Interviewer: The target is protein FAM72A from Mucorineae, and the site consists mostly of loops.

The target's sequence is: MEASLTRIPHSRYSITPPSVIRRRRSEGLVTQIKPVYKLTCKHCHTILSARSMKDILLSNAQIELFSTDTPSESLQILDKDYVTASCYCRIRDVACLKCGCVIGYHVVSPCIQCLESCNNGHFWMFHSNACESSERRVNSKVVTWHHLQRPHLDIEFLRGNQLAYEQLCR

The starting antibody Fv is: VH: QVQLTESGPGLVAPSQSLSITCTVSGFSDDLHVDHWVRQPPGKGLEWLVVIESRGNKDYNSALKSRLSISKDNSKSQVFLKMNSLQTDDTAMYYCARQGPMDYWGQGTTLTVSS VL: DIELTQSPATLSVTPGDSVSLSCRASQSVSSILHWYQQKSHESPRLLIKYAKTLESGIPSRFSGSGSGTDFTLSINSVETEDFGMYFCQQGSNFPFTFGGGTKLEIK

Here is the predicted structure of the unmutated complex.
């Protein structure tokens, strides 16, 4: 994994850690009915998340991200903290554990402003251009966030962690 | 206490280049974002350039072709270079630190005159 | 580039008055709008960050409001030490930009 961790496939200019989308229109009722997405790495097709939400970056509405409340075991946090000109948050890039491509970032230490503006409490972000996404479904119905179980009870998420581990250890 | 101190040439002829150094002391955070901002006499503030903690840079659109920024973290220094100076580049030049600019130097005056 | 328009350009008041300074952005900057004070012959000083958050050490008579494109800096009961220039700055999009400033002066 070492050599792959130093390859950054795209720019990180003006990255704002908070994942707030559509302020009041996406807050409350709209947020609760948002689809749950499954994400795979575009490079190696490893499952990155079974419980992600499509977000728009607060500082630049043209940048789409996915966020999650809990990382899968297929992710590796890189150990170099950084800050941007947007806020005081300390963040780290996140790589696909299997291929080492940088696919997102984690807000390691959120600042007060970002905590207050974060509508969903998600601090794990995935770049949409680094992932393939599909809506998560049960019995042909799209799973929504208000019906989603907590991570430790979510069988699909737990099964995905097992699968990613087996792929890594092969 | 945190101090930012700019040092530069003071007076420069037109068409020459500017080099200004910002030296920072007393700052305890290992990560920082650094800006250069200028203020022509009797006028407002003009943002010039930023260097973020991992080296990403962004520039004032009108001045991008003439500006460069760099840093030496081991010496706690940030550098501004500006080429092809003209008389309307006469201004006070400040370095400032962090996203919201909560630390400012005292500024250094540049006069561009023949 | 995002243009910030401050109004009025000059505001003449008597100490004790309450005032409001306006900053309007040419497109949304969300809440990423900061306010600076600059007294004569001094460097700028951060007053308000993220539209509403008072910087440490700034008197509580200062407050900020707004989001999107319209922002206000308010000073409740102006003191003699408050006279000077006030600038807004957006940190939402590169290039970062400042407003033209509002001069607060004694009547």
């Amino acid at each position: 994994m070492e050599a792959s961790l130093t390859r950054i496939p795209h720019s990180r200019y003006s990255i704002t850690p908070p994942s707030v989308i559509r302020r009041r229109r996406s807050e409350g009722l709209v947020t609760q009915i948002k689809p749950v997405y499954k994400l795979t790495c575009k490079h190696c097709h490893t499952i990155l998340s079974a419980r992600s939400m499509k977000d728009i970056l607060l500082s630049n509405a043209q940048i789409e991200l996915f966020s999650t409340d809990t990382p899968s075991e297929s992710l590796q946090i890189l150990d170099k903290d950084y800050v941007t000109a947007s806020c005081y948050c300390r963040i780290r890039d996140v790589a696909c554990l299997k291929c080492g491509c940088v696919i997102g970032y984690h807000v390691v230490s959120p600042c007060i402003q970002c905590l207050e503006s974060c509508n969903n409490g998600h601090f794990w972000m995935f770049h949409s251009n680094a992932c393939e996404s599909s809506e998560r479904r049960v019995n042909s119905k799209v799973v929504t966030w208000h019906h989603l179980q907590r991570p430790h009870l979510d069988i699909e998420f737990l099964r995905g962690n097992q699968l990613a581990y087996e792929q890594l250890c092969r | 206490q945190v101090q930012l101190t700019e040092s530069g040439p003071g007076l420069v002829a037109p068409s020459q280049s500017l080099s200004i150094t910002c030296t920072v002391s007393g700052f305890s955070d290992d990560l920082h974002v650094d800006h250069w901002v200028r203020q022509p006499p009797g006028k407002g503030l003009e943002w010039l350039v930023v260097i973020e903690s991992r080296g990403n840079k962004d520039y004032n659109s009108a001045l991008k072709s003439r500006l460069s920024i760099s840093k030496d973290n081991s010496k706690s220094q940030v550098f501004l270079k500006m080429n092809s100076l003209q008389t309307d580049d006469t201004a006070m030049y400040y370095c400032a630190r962090q996203g919201p600019m909560d630390y400012w130097g005292q500024g250094t005056t540049l006069t561009v005159s023949s | 580039d995002i243009e910030l328009t401050q109004s009025p350009a000059t505001l003449s008041v008597t100490p004790g008055d309450s005032v409001s300074l306006s900053c309007r952005a040419s497109q949304s900057v969300s809440s990423i709008l900061h306010w600076y004070q600059q007294k004569s012959h001094e460097s700028p000083r951060l007053l308000i960050k993220y539209a509403k958050t008072l910087e440490s050490g700034i008197p509580s008579r200062f407050s900020g409001s707004g989001s999107g494109t319209d922002f206000t800096l308010s000073i409740n009961s102006v003191e003699t030490e408050d006279f000077g220039m006030y600038f807004c700055q957006q940190g939402s999009n590169f290039p970062f930009t400042f407003g033209g400033g509002t001069k607060l002066e004694i009547k």

How should we read the results?

Designer: Every structure and outcome is a computational prediction, not an assay result. Numbering runs sequentially along each chain, and residues without a heavy-chain or light-chain label are the target's. Each step modifies the parent, the best design so far.

Interviewer: The first step swaps heavy-chain His32 to Tyr and heavy-chain Arg54 to Leu. What happens?

Designer: The histidine grazes Val83. The arginine salt-bridges Asp93, packs against and hydrogen-bonds to Tyr82, and sits near like-charged Arg12. The step is predicted to be very harmful. Leucine rests against Lys80 and Tyr82 but makes neither polar bond, a likely cost.

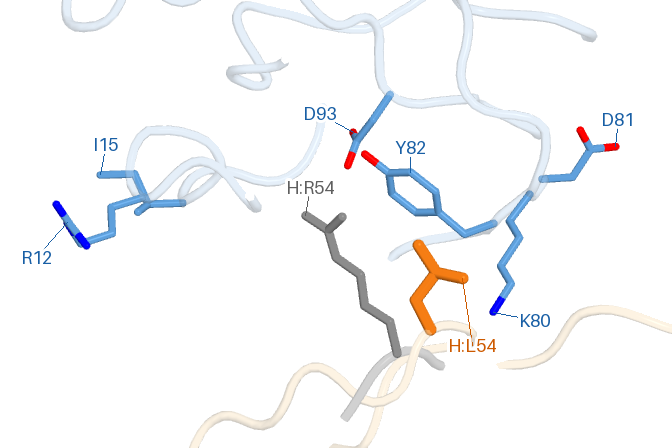
Heavy-chain Arg54 to Leu is shown, old side chain gray and new orange, with target Arg12, Tyr82 and Asp93 blue. Throughout, dashed lines are the polar contacts of just the one model drawn; the text follows the consensus of the predictions, so the two can differ.

Interviewer: And heavy-chain Arg54 to Gln, with light-chain Ser30 to Gly?

Designer: Unlike that arginine, the serine has no stable contact. This pair is predicted to be harmful. Glycine brushes Leu58 and Ser59, while glutamine keeps only Tyr82 packing, again suggesting the Asp93 bridge matters.

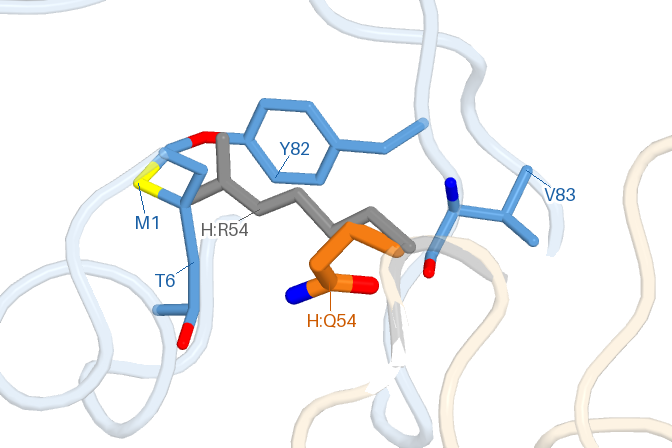
Heavy-chain Arg54 to Gln is overlaid near target Tyr82 and Val83.

Interviewer: What about heavy-chain Asp58 to Tyr and light-chain Ser30 to Asn?

Designer: Neither original holds the target, yet the prediction is harmful. The replacements don't engage either, but the pose shifts and both salt bridges to Arg90 disappear, so the cost may be indirect.

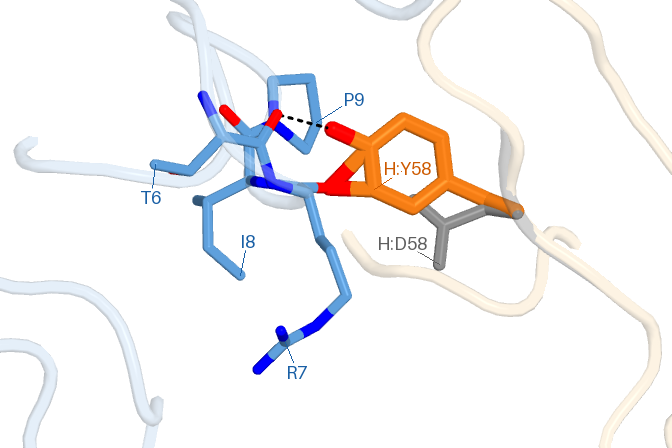
Heavy-chain Asp58 to Tyr is overlaid near target Arg7 and Ile8.

Interviewer: Heavy-chain Val33 to Ile, with light-chain Tyr50 to Phe?

Designer: The valine lies against Val83, Thr84 and Ala85. The tyrosine hydrogen-bonds to the Ser86 backbone and contacts Cys87 and Gln113. The combination is predicted to be severely harmful. No reliable pose emerges, so contacts cannot explain why.

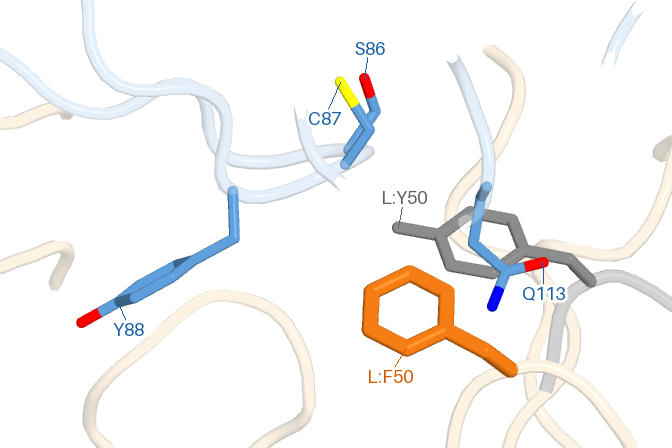
Light-chain Tyr50 to Phe appears with target Ser86, Cys87 and Gln113.

Interviewer: How about heavy-chain Asp102 to Phe and light-chain Ser28 to Gly?

Designer: The aspartate touches and hydrogen-bonds to Tyr88; the serine has no lasting partner. This step is predicted to be helpful and becomes the parent. Neither replacement engages steadily, but the shifted pose adds hydrogen bonds from the heavy-chain Leu31 backbone to Tyr88 and from heavy-chain Gln98 to the Ala85 backbone. These may explain the gain, though neither swap is isolated.

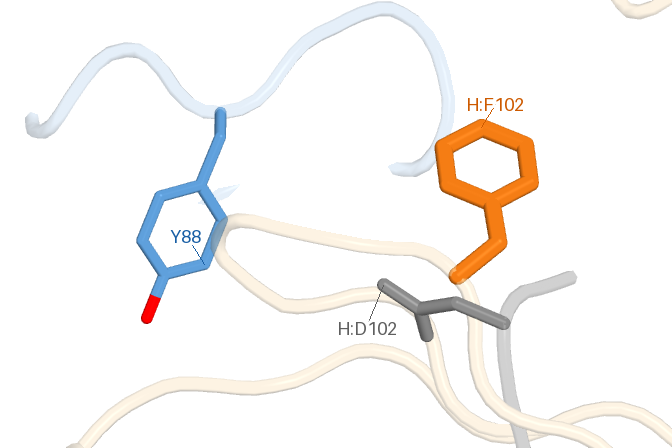
Heavy-chain Asp102 to Phe appears with target Tyr88.

Interviewer: Then heavy-chain Gln98 to Tyr and light-chain Gly28 to Leu?

Designer: The glutamine holds Ala85, while the glycine lacks a partner. Together the swaps are predicted to be helpful, giving a new parent. Tyrosine meets Tyr88, leucine reaches Ser59, and heavy-chain Pro100 moves from Tyr88 onto Ser86 and Cys87. Broader packing plausibly helps, through either swap or both.

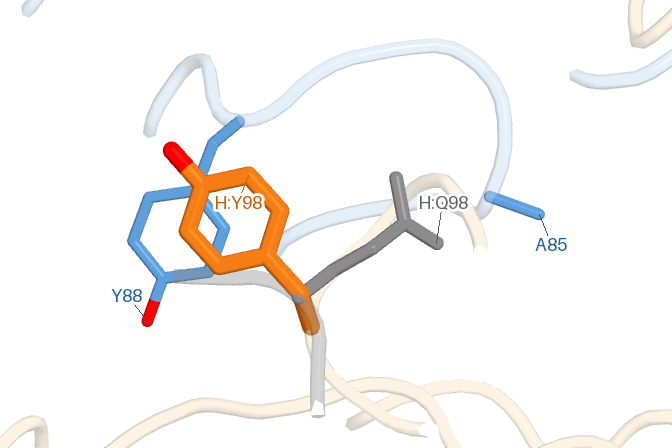
Heavy-chain Gln98 to Tyr appears with target Ala85 and Tyr88.

Interviewer: What of heavy-chain Leu31 to Val and light-chain Phe96 to Leu?

Designer: The leucine side chain spans Asp81, Tyr82, Val83 and Arg90; the phenylalanine covers Ala85. The predicted effect is harmful. Valine gains Tyr88 packing but loses Tyr82 and Arg90, and the new leucine releases Ala85. The smaller side chains probably fall short.

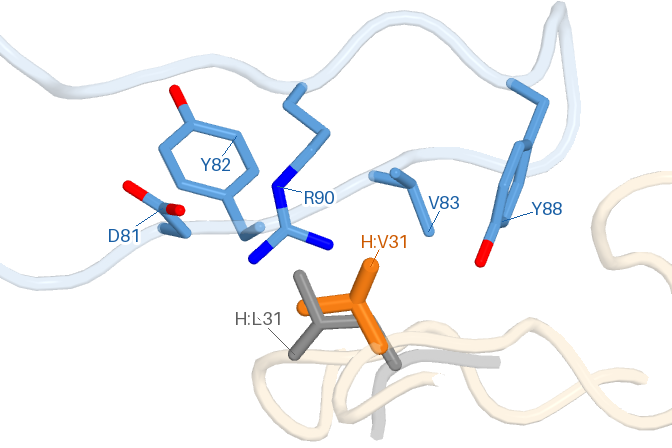
Heavy-chain Leu31 to Val appears with target Tyr82, Val83 and Arg90.

Interviewer: Heavy-chain Ser53 to Pro, plus light-chain Val29 to Ser?

Designer: The original serine hydrogen-bonds to the Val83 backbone, and the valine skims Ser59. This is predicted to be strongly harmful. The pose shifts and that Ser59 contact goes. Proline touches Val83 but cannot donate a hydrogen bond, which may contribute.

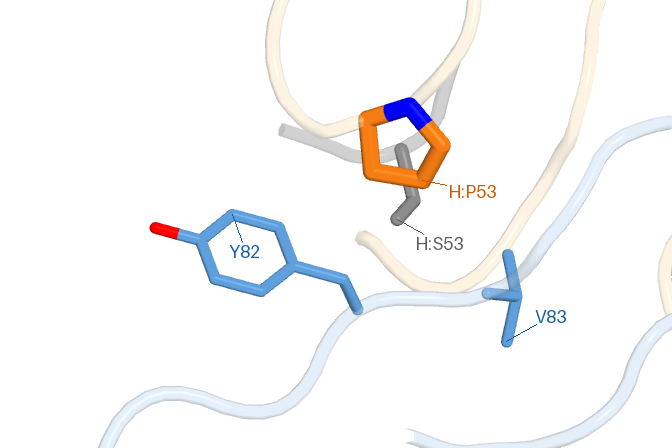
Heavy-chain Ser53 to Pro appears with target Tyr82 and Val83.

Interviewer: And heavy-chain Phe27 to Leu with light-chain Tyr50 to Phe?

Designer: The original phenylalanine grazes Tyr88, and the tyrosine bonds to Ser86. The prediction is very harmful. Leucine loses Tyr88, while the new ring keeps Cys87 and Gln113 without the Ser86 bond. That suggests the hydroxyl matters, although the pose also moves.

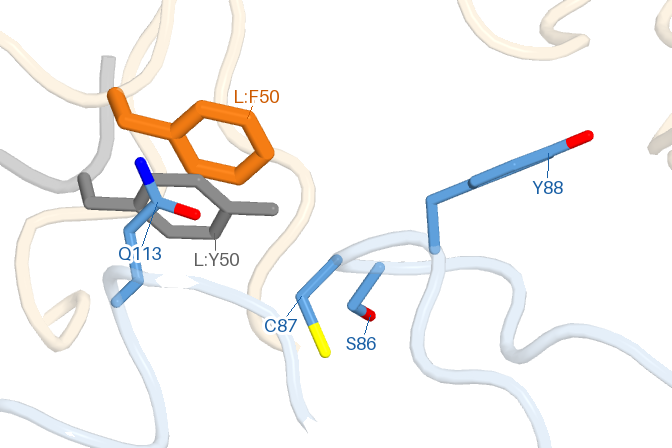
Light-chain Tyr50 to Phe appears with target Ser86, Cys87 and Gln113.

Interviewer: What follows from heavy-chain Arg54 to Pro and heavy-chain Asp58 to Tyr?

Designer: The arginine engages Tyr82 and Asp93; the aspartate has no stable contact. These swaps are predicted to be harmful. Tyrosine finds no partner, and proline retains only Tyr82, so the lost salt bridge is again suspect.

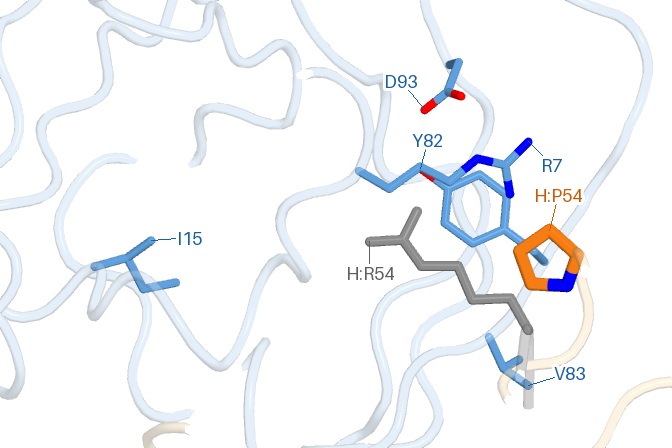
Heavy-chain Arg54 to Pro appears with target Tyr82 and Asp93.

Interviewer: Heavy-chain His32 to Asn and light-chain Tyr50 to Asp?

Designer: The histidine brushes Val83 and Tyr88; the tyrosine holds Ser86, Cys87 and Gln113. Replacing both is predicted to be highly harmful. Asparagine disengages, and aspartate keeps only Gln113, probably being too short to reach Ser86.

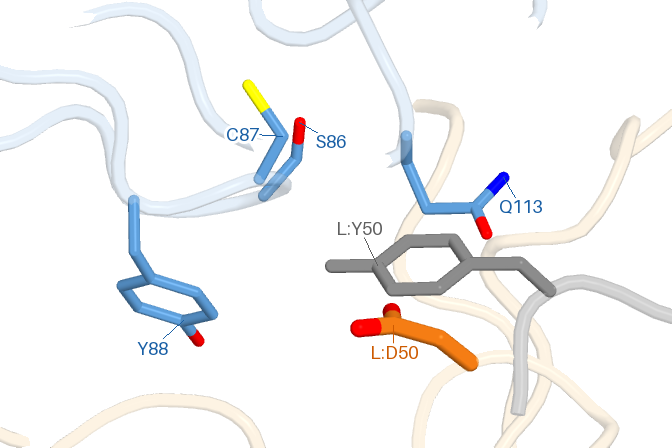
Light-chain Tyr50 to Asp appears with target Ser86, Cys87 and Gln113.

Interviewer: How do heavy-chain Gly99 to Asp and light-chain Phe96 to Tyr fare?

Designer: The glycine skims Thr84, Ala85, Cys87 and Tyr88, and the phenylalanine covers Ala85. The step is predicted to be very harmful. With no dependable pose, crowding against this loop is only a guess.

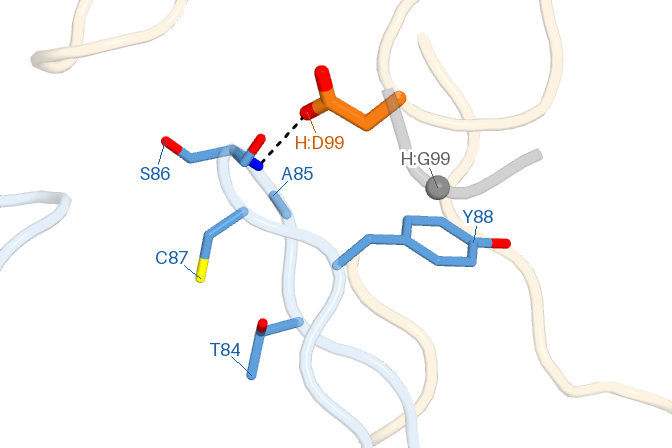
Heavy-chain Gly99 to Asp appears with target Thr84 through Tyr88.

Interviewer: What about heavy-chain Ser53 to Glu and light-chain Gly91 to Leu?

Designer: The serine bonds to Val83, and the glycine just reaches Ser86. The outcome is predicted to be harmful. Leucine gains packing and a backbone hydrogen bond with Ser86, but glutamate loses Val83 and the shifted pose breaks the Arg90 salt bridge. Those losses apparently weigh more.

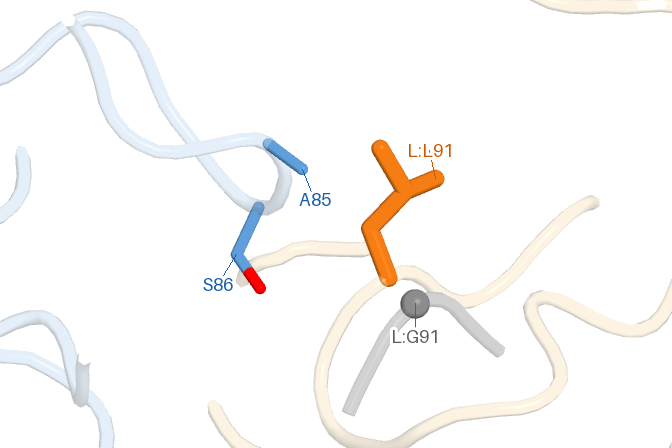
Light-chain Gly91 to Leu appears with target Ala85 and Ser86.

Interviewer: And light-chain Tyr50 to Leu with light-chain Gly91 to Asn?

Designer: Both originals meet Ser86, the glycine only faintly. The pair is predicted to be severely harmful. Asparagine grazes Ala85 and Ser86, while leucine keeps only Gln113. Losing the ring and hydroxyl is a plausible cause.

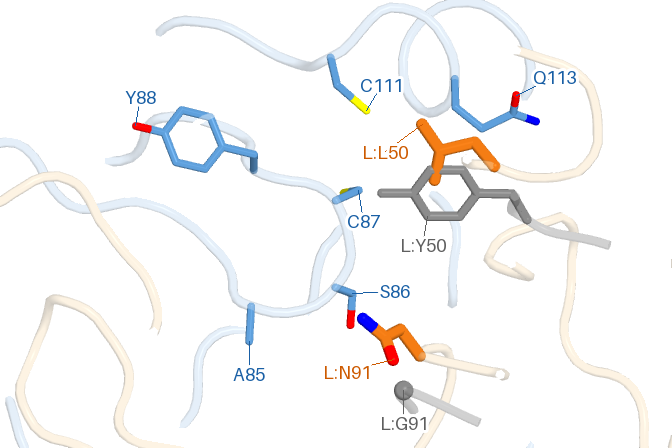
Light-chain Tyr50 to Leu and light-chain Gly91 to Asn appear with target Ser86, Cys87 and Gln113.

Interviewer: Which design is best overall?

Designer: The parent from step six, carrying heavy-chain Asp102 to Phe, heavy-chain Gln98 to Tyr and light-chain Ser28 to Leu. It is predicted to improve on the start, with moderate confidence in its interface.

Its sequence is: VH: QVQLTESGPGLVAPSQSLSITCTVSGFSDDLHVDHWVRQPPGKGLEWLVVIESRGNKDYNSALKSRLSISKDNSKSQVFLKMNSLQTDDTAMYYCARYGPMFYWGQGTTLTVSS VL: DIELTQSPATLSVTPGDSVSLSCRASQLVSSILHWYQQKSHESPRLLIKYAKTLESGIPSRFSGSGSGTDFTLSINSVETEDFGMYFCQQGSNFPFTFGGGTKLEIK

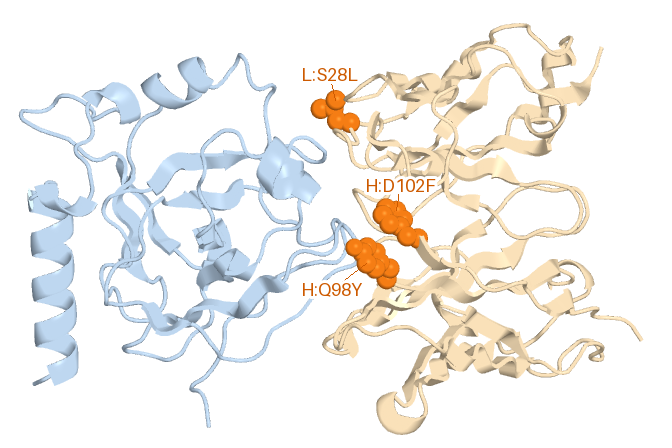
The final complex shows the target pale blue, the binder pale orange and the changed side chains as orange spheres.

Interviewer: What does this target want from a binder?

Designer: The predictions favor packing along Asp81 to Tyr88, using aliphatic heavy-chain Leu31, Val33 and Pro100, aromatic heavy-chain Tyr98, and the light-chain Phe94 and Phe96 rings. They favor hydroxyls at heavy-chain Ser53 and light-chain Tyr50 to bond with that loop's backbone, and complementary charges, with heavy-chain Asp30 facing Arg90 and heavy-chain Arg54 facing Asp93.

They disfavor removing those hydroxyls or that arginine, shortening heavy-chain Leu31, and possibly filling the space at heavy-chain Gly99. Because the swaps come in pairs, each preference remains an inference.